The target was FliS, a bacterial chaperone for flagellin export. Its binding site was a largely helical surface of hydrophobic patches bordered by polar and charged side chains.

Target sequence: MKVAPNFSTYRVMDAACSTPQLVLMLCDGAIRYTREAADHMHHNRWTEKGQAIESAIECIGELRKTLNLSESSEIVRQLDNTYSFLSTKLTIGNAKRDISQLHQVADALAQIRTGWAELFERLKAQGALPTAEFAALAR

Starting binder, a 74-residue minibinder: MSEEKLEKALELIRKSPDLSEEVKEFLSSKFRVYAEEAKRLGVSDILLKFVMKSILEMHGVSEEVMKEFEEILK

Computed backbone of the complex, before any changes:
Amino acid sequence: MKVAPNFSTYRVMDAACSTPQLVLMLCDGAIRYTREAADHMHHNRWTEKGQAIESAIECIGELRKTLNLSESSEIVRQLDNTYSFLSTKLTIGNAKRDISQLHQVADALAQIRTGWAELFERLKAQGALPTAEFAALAR
Amino acid sequence: MSEEKLEKALELIRKSPDLSEEVKEFLSSKFRVYAEEAKRLGVSDILLKFVMKSILEMHGVSEEVMKEFEEILK
């Protein structure tokens, strides 16, 4: 018996989502899961909190994978460091039950999302997505 | 980011009382590189500012200095 990987499901998601859309969706997911974790922590829902934290960290990990580190500029490397730093803050905030730190991470992710959205809108207005500039930042 | 804003940000780093001279030189060097790369790569000012804020936070810059940085870049 041969268990085939679900390439068609994975490929449909890729075909339906451009890289800019994926980046924004991952930011939105990370923000949502982080805020959900803070809410669960406030209401002593520990299992749901842990699941939300894991989901937020996974979204941030996927954001890191969108970065073009093969031909890295220092600004791209620092953005990767920033994502890693935010994941660390989530881990520490979860372990210490620090709701304020979770909100700080969510706010930081919201600022990052706004920065990406502004970049994508500018590139879209130029009539070229993806551009060489975008390719240097993300893959 | 304008050269004027970059110079104000660099001056803020130089005047920060809680940073060693080694850290000041490191951060100043990084700010210059990030600004130059942002121009070359077309990185948005919002994203550039956030990257600059993150490296400051990673090096323990005070909340007061962070607020001054925010004002410079508005």
């Amino acid at each position: 018996m041969k268990v085939a990987p679900n390439f068609s499901t994975y490929r449909v998601m890729d075909a339906a989502c451009s890289t800019p859309q994926l980046v924004l969706m991952l930011c939105d997911g990370a923000i949502r899961y982080t805020r959900e974790a803070a809410d669960h922590m406030h209401h002593n829902r520990w299992t749901e909190k842990g699941q939300a934290i894991e989901s937020a960290i996974e979204c941030i990990g996927e954001l890191r994978k969108t970065l073009n580190l093969s031909e890295s500029s220092e600004i791209v490397r620092q953005l990767d460091n920033t994502y890693s730093f935010l994941s660390t803050k989530l881990t520490i905030g979860n372990a210490k039950r620090d709701i304020s730190q979770l909100h700080q991470v969510a706010d930081a992710l919201a600022q990052i999302r706004t920065g990406w959205a502004e970049l994508f809108e500018r590139l879209k207005a130029q009539g070229a997505l993806p551009t060489a500039e975008f390719a240097a930042l993300a893959r | 980011m304008s050269e004027e804003k970059l110079e104000k940000a660099l001056e803020l780093i130089r005047k920060s009382p809680d940073l060693s001279e080694e850290v000041k030189e490191f951060l100043s060097s990084k700010f210059r590189v990030y600004a130059e790369e942002a121009k070359r790569l077309g990185v948005s000012d919002i994203l550039l500012k956030f990257v600059m804020k993150s490296i400051l936070e990673m090096h323990g810059v005070s909340e007061e200095v962070m607020k001054e940085f925010e004002e410079i870049l508005k």

The binder's second helix lay against target residues S73 to Q78, the following loop reached toward the target's G115 and R122, and the third helix ran from there to the target's F85 and K89. Nothing was measured in the lab: structures and outcomes alike were computed. Each candidate was made from the incumbent, the best design so far, and compared with it. All substitutions were in the binder.

## Candidate 1: Y34→M

Y34, in the second helix, packed against the target's E74, I75 and Q78 and hydrogen-bonded to Q78. The predicted verdict on methionine was a large loss. M34 touched the same residues but could not replace the hydroxyl's bond, and binder S54 also lost its bond to Q78. In this setting, leaving that amide without either partner may have been costly.

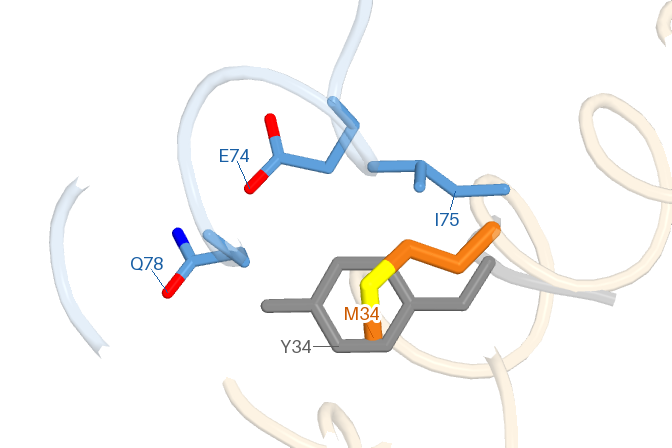
Y34→M beside target E74, I75 and Q78, with the old side chain gray, the new one orange and target residues blue. Each close-up shows one of several predicted models, with close polar atoms joined by dashes; a bond that most other predictions lack is treated as absent in the text.

## Candidate 2: M66→I

M66, in the fourth helix, had no steady target contact. The isoleucine variant was predicted to perform on par with the incumbent and was not kept. I66 also stayed clear of the target, so this hydrophobic exchange probably went unfelt at the interface.

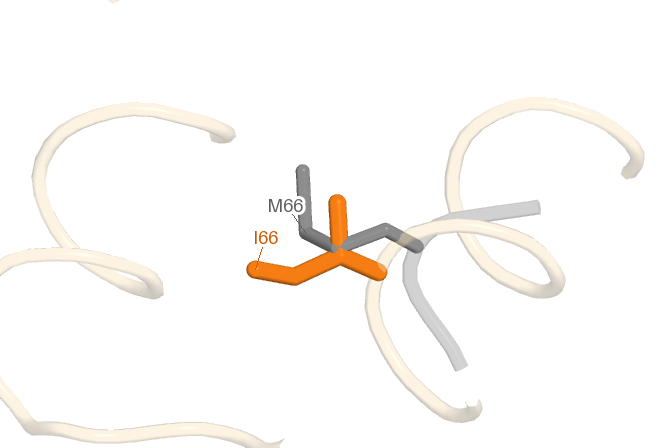
M66→I, with no target residue near enough to draw.

## Candidate 3: I55→L

I55, in the third helix, rested against the target's Q78. The leucine variant was expected to bind about as well as the incumbent, which stayed. L55 made the same contact, as might be expected of an isomer.

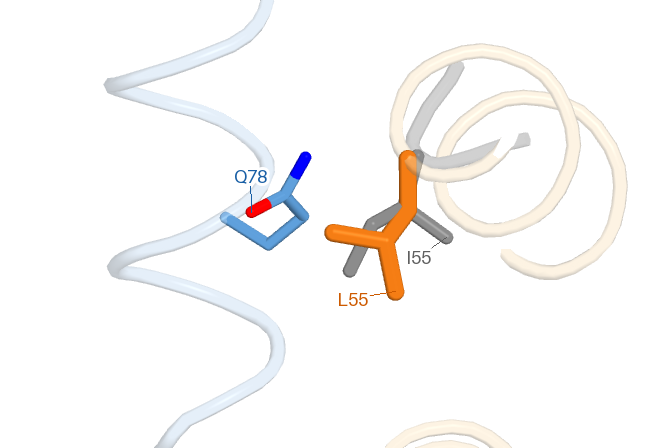
I55→L next to target Q78.

## Candidate 4: F50→A

F50, in the third helix, spread its ring across the target's T82, A108, Q111 and I112. In silico, alanine raised affinity, and this candidate became the incumbent. A50 touched only Q111, and binder L41 lost contact with the target's L137. Fewer contacts did not explain a gain, though the ring may have been too bulky for the helix to seat comfortably.

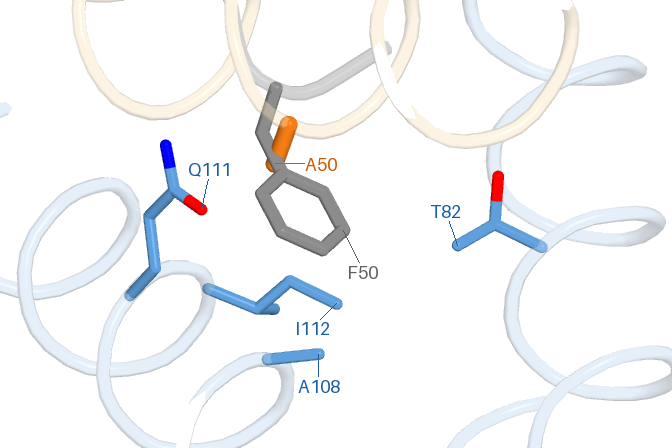
F50→A among target T82, A108, Q111 and I112.

## Candidate 5: I55→L

Leucine was tried again, now alongside A50, with I55 still resting on the target's Q78. The computed verdict was neutral, and isoleucine stayed. L55 again preserved the contact, suggesting that either branching pattern fitted.

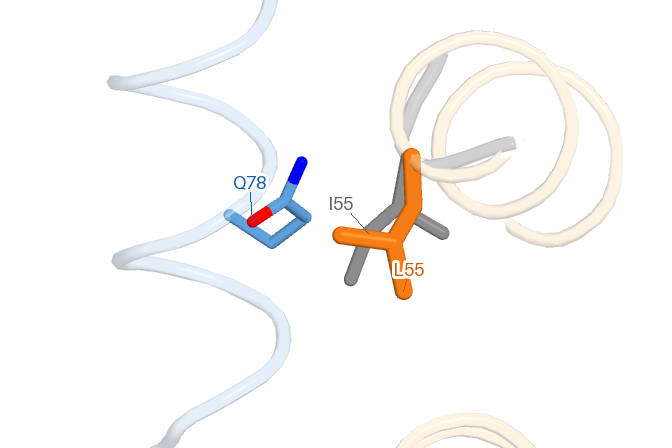
I55→L beside target Q78, in the A50 background.

## Candidate 6: K30→R, E37→L, A38→F

In the second helix, K30 formed a salt bridge with the target's E74, and A38 grazed its I75. E37 lay against the target's S73 and E74 and hydrogen-bonded to the backbone of E74 and I75. This variant was predicted to perform far worse than the incumbent. It could not be placed reliably, leaving its contacts unknown. Leucine cannot accept E37's hydrogen bonds and phenylalanine may have crowded the site, but neither was tested alone.

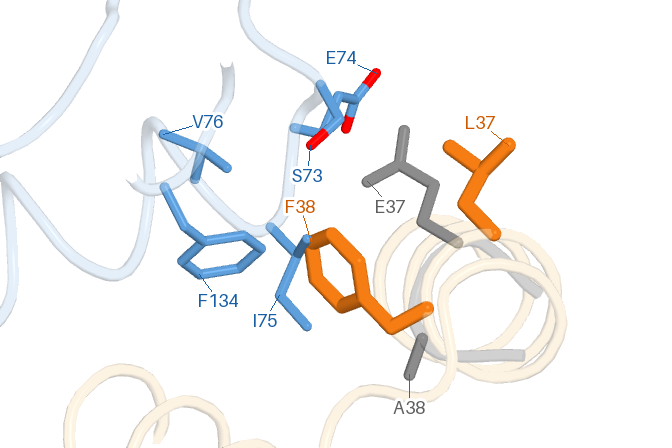
E37→L and A38→F, laid onto the earlier design's pose, near target S73, E74, I75, V76 and F134.

## Candidate 7: L48→Y

L48, in the third helix, only brushed the target's I75. The tyrosine variant was expected to bind less tightly than the incumbent. Y48 came no more into contact with I75. Binder K53 gained a hydrogen bond to the target's Q111, but V51 left the target's I75 and S54 lost its bond to the target's Q78. The larger ring may have nudged the helix.

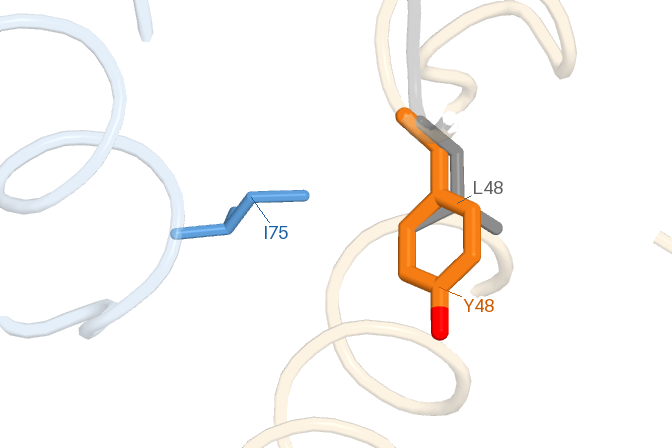
L48→Y near target I75.

## Candidate 8: L41→Q

L41, late in the second helix, now packed against the target's E133. In silico, glutamine lowered affinity. Q41 traded that contact for a hydrogen bond to the target's S73, while binder S54 lost its bond to the target's Q78. An exposed hydrogen bond competes with water and probably repaid little of the lost packing.

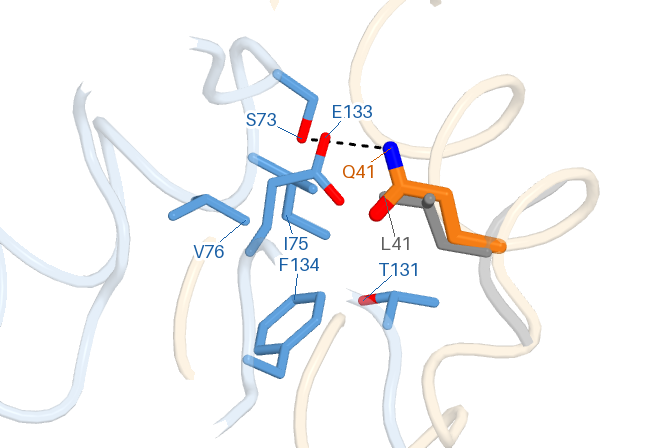
L41→Q amid target S73, I75, V76, T131, E133 and F134.

## Candidate 9: V33→Y

V33, in the second helix, leaned on the target's E74. The predicted verdict on tyrosine was a large loss. Y33 still touched E74, but binder V51 and S54 lost their links to the target's I75 and Q78, respectively. A rigid ring may have fitted poorly at this charged edge.

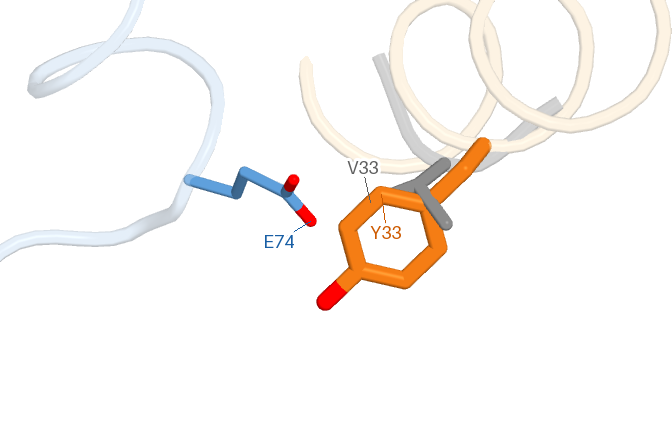
V33→Y against target E74.

## Candidate 10: A38→G, L41→K, L48→I

A38 and L48 each skimmed the target's I75, and L41 packed on its E133. The variant's modelled performance fell far below the incumbent's. G38 had no steady contact, K41 merely grazed the target's S73, and I48 settled against I75 as binder V51 left it. Glycine may have loosened the helix and lysine gave up leucine's packing, but their effects could not be separated.

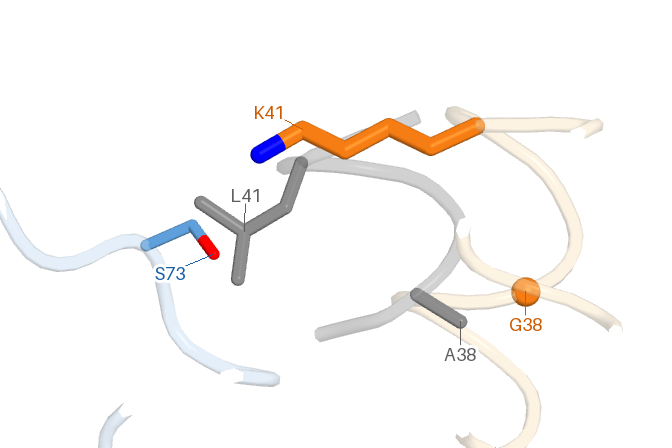
L41→K and A38→G near target S73, with the old binder laid onto the new pose.

## Candidate 11: E37→Y, R40→K, L48→M

E37 held the backbone of the target's E74 and I75, R40 lightly touched its S73 and E133, and L48 brushed its I75. This variant was expected to bind far less tightly than the incumbent. No dependable binding arrangement emerged. Both candidates lacking E37 ended this way, which implicated its carboxylate, although each carried other substitutions.

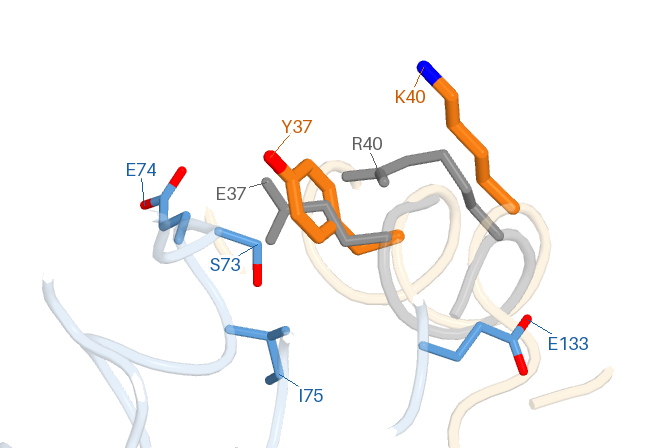
E37→Y and R40→K near target S73, E74, I75 and E133.

## Candidate 12: S44→K

S44, in the loop before the third helix, hydrogen-bonded to the backbone of the target's G115 and touched its E118. In silico, lysine lowered affinity sharply. K44 brought a positive charge close to the target's R122, while binder I46 and L47 lost contact with the target's G115 and W116, respectively. Repulsion and extra length probably pushed the loop away.

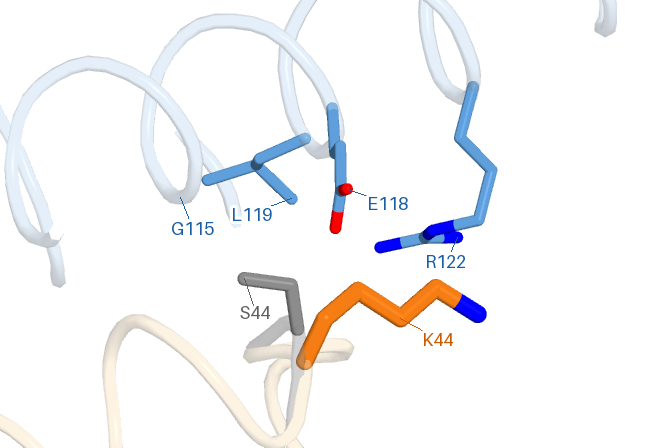
S44→K beside target G115, E118, L119 and R122.

## Candidate 13: L41→H

L41 was still packed against the target's E133. The computed verdict on histidine was a loss. H41 hardly reached E133. As with glutamine and lysine, a more polar residue had failed to keep the contact, suggesting that this position suited an aliphatic side chain.

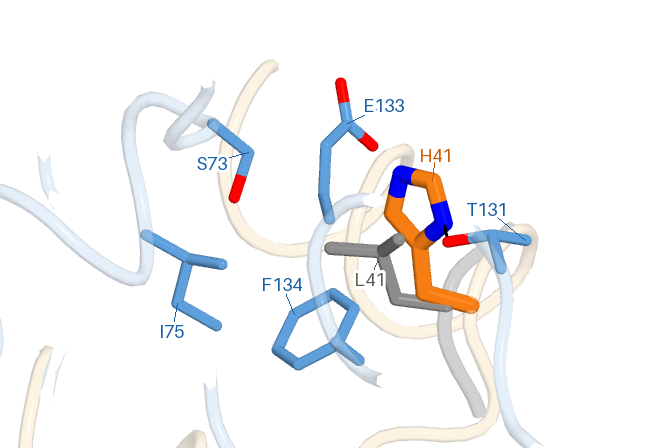
L41→H among target S73, I75, T131, E133 and F134.

## Candidate 14: V61→A

V61, in the loop after the third helix, had no steady target contact. The alanine variant was predicted to perform far worse than the incumbent. A61 also stayed off the target, yet binder Y34 and S54 both lost their hydrogen bonds to the target's Q78, while K53 gained one to its Q111. The effect was presumably indirect, perhaps through looser packing within the binder.

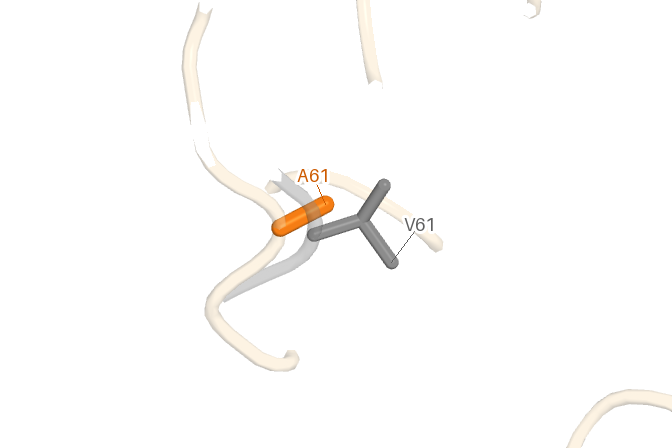
V61→A, with no target residue within drawing range.

## Candidate 15: I55→Y

I55 lay against the target's Q78. The tyrosine variant was expected to bind far less tightly than the incumbent. Y55 kept that contact, but binder S54 lost its bond to Q78 and V51 parted from the target's I75. Since leucine had been tolerated, the ring's size was the likely problem.

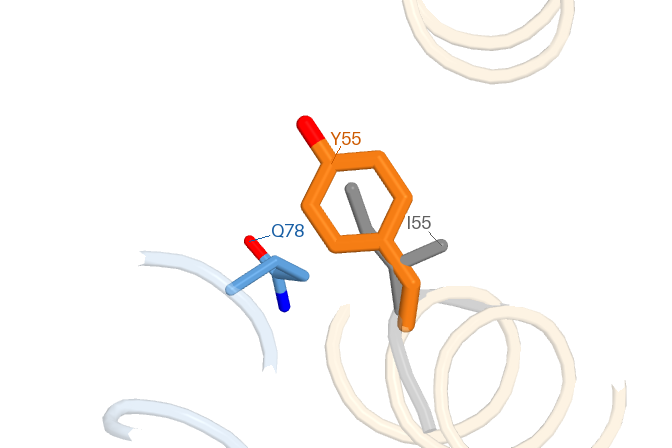
I55→Y against target Q78.

## Candidate 16: V33→K, Y34→M, S44→P

V33 touched the target's E74, while Y34 packed on its E74, I75 and Q78 and hydrogen-bonded to Q78. S44 bonded to the target's G115 backbone and touched its E118. In silico, the three substitutions together raised affinity, and this candidate became the incumbent.

K33 and M34 kept their predecessors' packing, though Y34's bond was gone. P44 gave up serine's bond but nestled against the target's G115, E118 and L119, and binder E37 gained a hydrogen bond to the target's S73. Proline may have stiffened the start of the third helix, and lysine may have complemented the acidic E74, but neither was isolated.

Methionine alone had fared badly in the starting design, so its effect seemed to depend on context. Binder I46, V51 and S54 also lost links to the target's G115, I75 and Q78, respectively. Those losses had accompanied poor candidates too, so they could not alone explain the earlier outcomes.

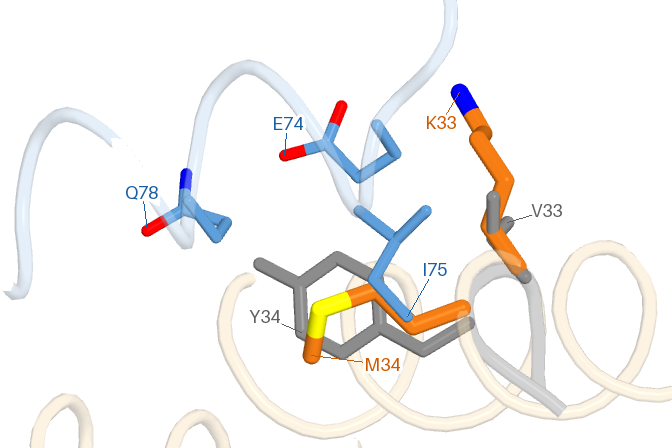
Y34→M and V33→K beside target E74, I75 and Q78.

## Candidate 17: V51→L, M58→Q, K74→A

In the third helix, V51 packed on the target's Q78 and L79, and M58 on its N81 and F85. The binder's terminal K74 had no steady contact. The predicted verdict was neutral, and the incumbent stayed. L51 additionally reached the target's I75 and T82, Q58 hydrogen-bonded to N81 while still touching F85, and A74 remained clear. Binder E37 gained packing on I75, but V43 lost it and M34 left the target's E74. These changes may have offset one another.

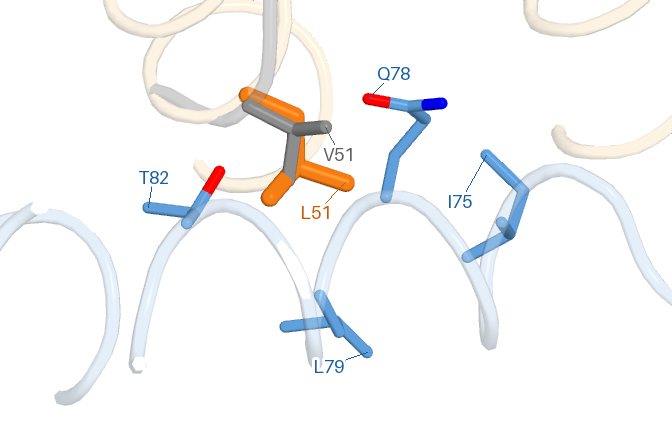
V51→L among target I75, Q78, L79 and T82.

## The final design

The best design was candidate 16, carrying V33→K, Y34→M, S44→P and F50→A. Its interface was confidently modelled, and it was predicted to bind far better than the starting binder.

Final sequence: MSEEKLEKALELIRKSPDLSEEVKEFLSSKFRKMAEEAKRLGVPDILLKAVMKSILEMHGVSEEVMKEFEEILK

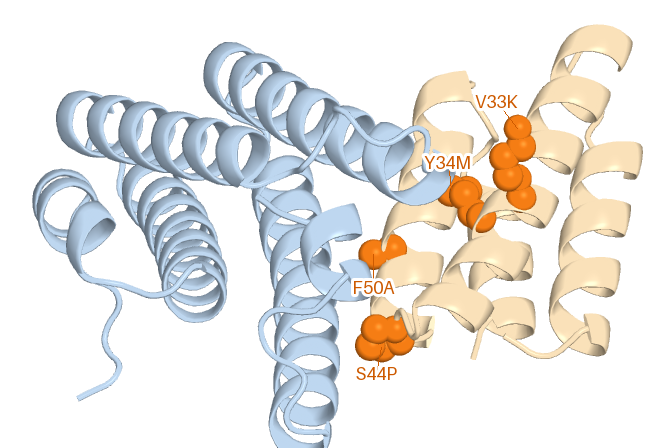
The final complex, with the target pale blue, the binder pale orange and side chains that differ from the start as orange spheres.

## What the predictions favored

Around the target's S73 to I75, the predictions favored a carboxylate at binder position 37 to engage the backbone and leucine at 41, with K30 pairing with the target's E74. Near the target's G115 and L119, they favored a compact residue at 44, with proline succeeding in company with K33 and M34.

Along the third helix, they favored alanine over phenylalanine at 50 and isoleucine or leucine at 55. Aliphatic L47 and V51 covered the target's W116 and L79, respectively. S54 bonded to the target's T82, E57 paired with its K89, and M58 covered its F85, though none of these five positions was varied alone.

The predictions disfavored tyrosine at binder positions 33, 48 and 55, polar replacements at 41, lysine at 44 beside the target's R122, and trimming V61 to alanine despite its lack of target contact. Overall, they favored modestly sized side chains that fitted the surface over added bulk.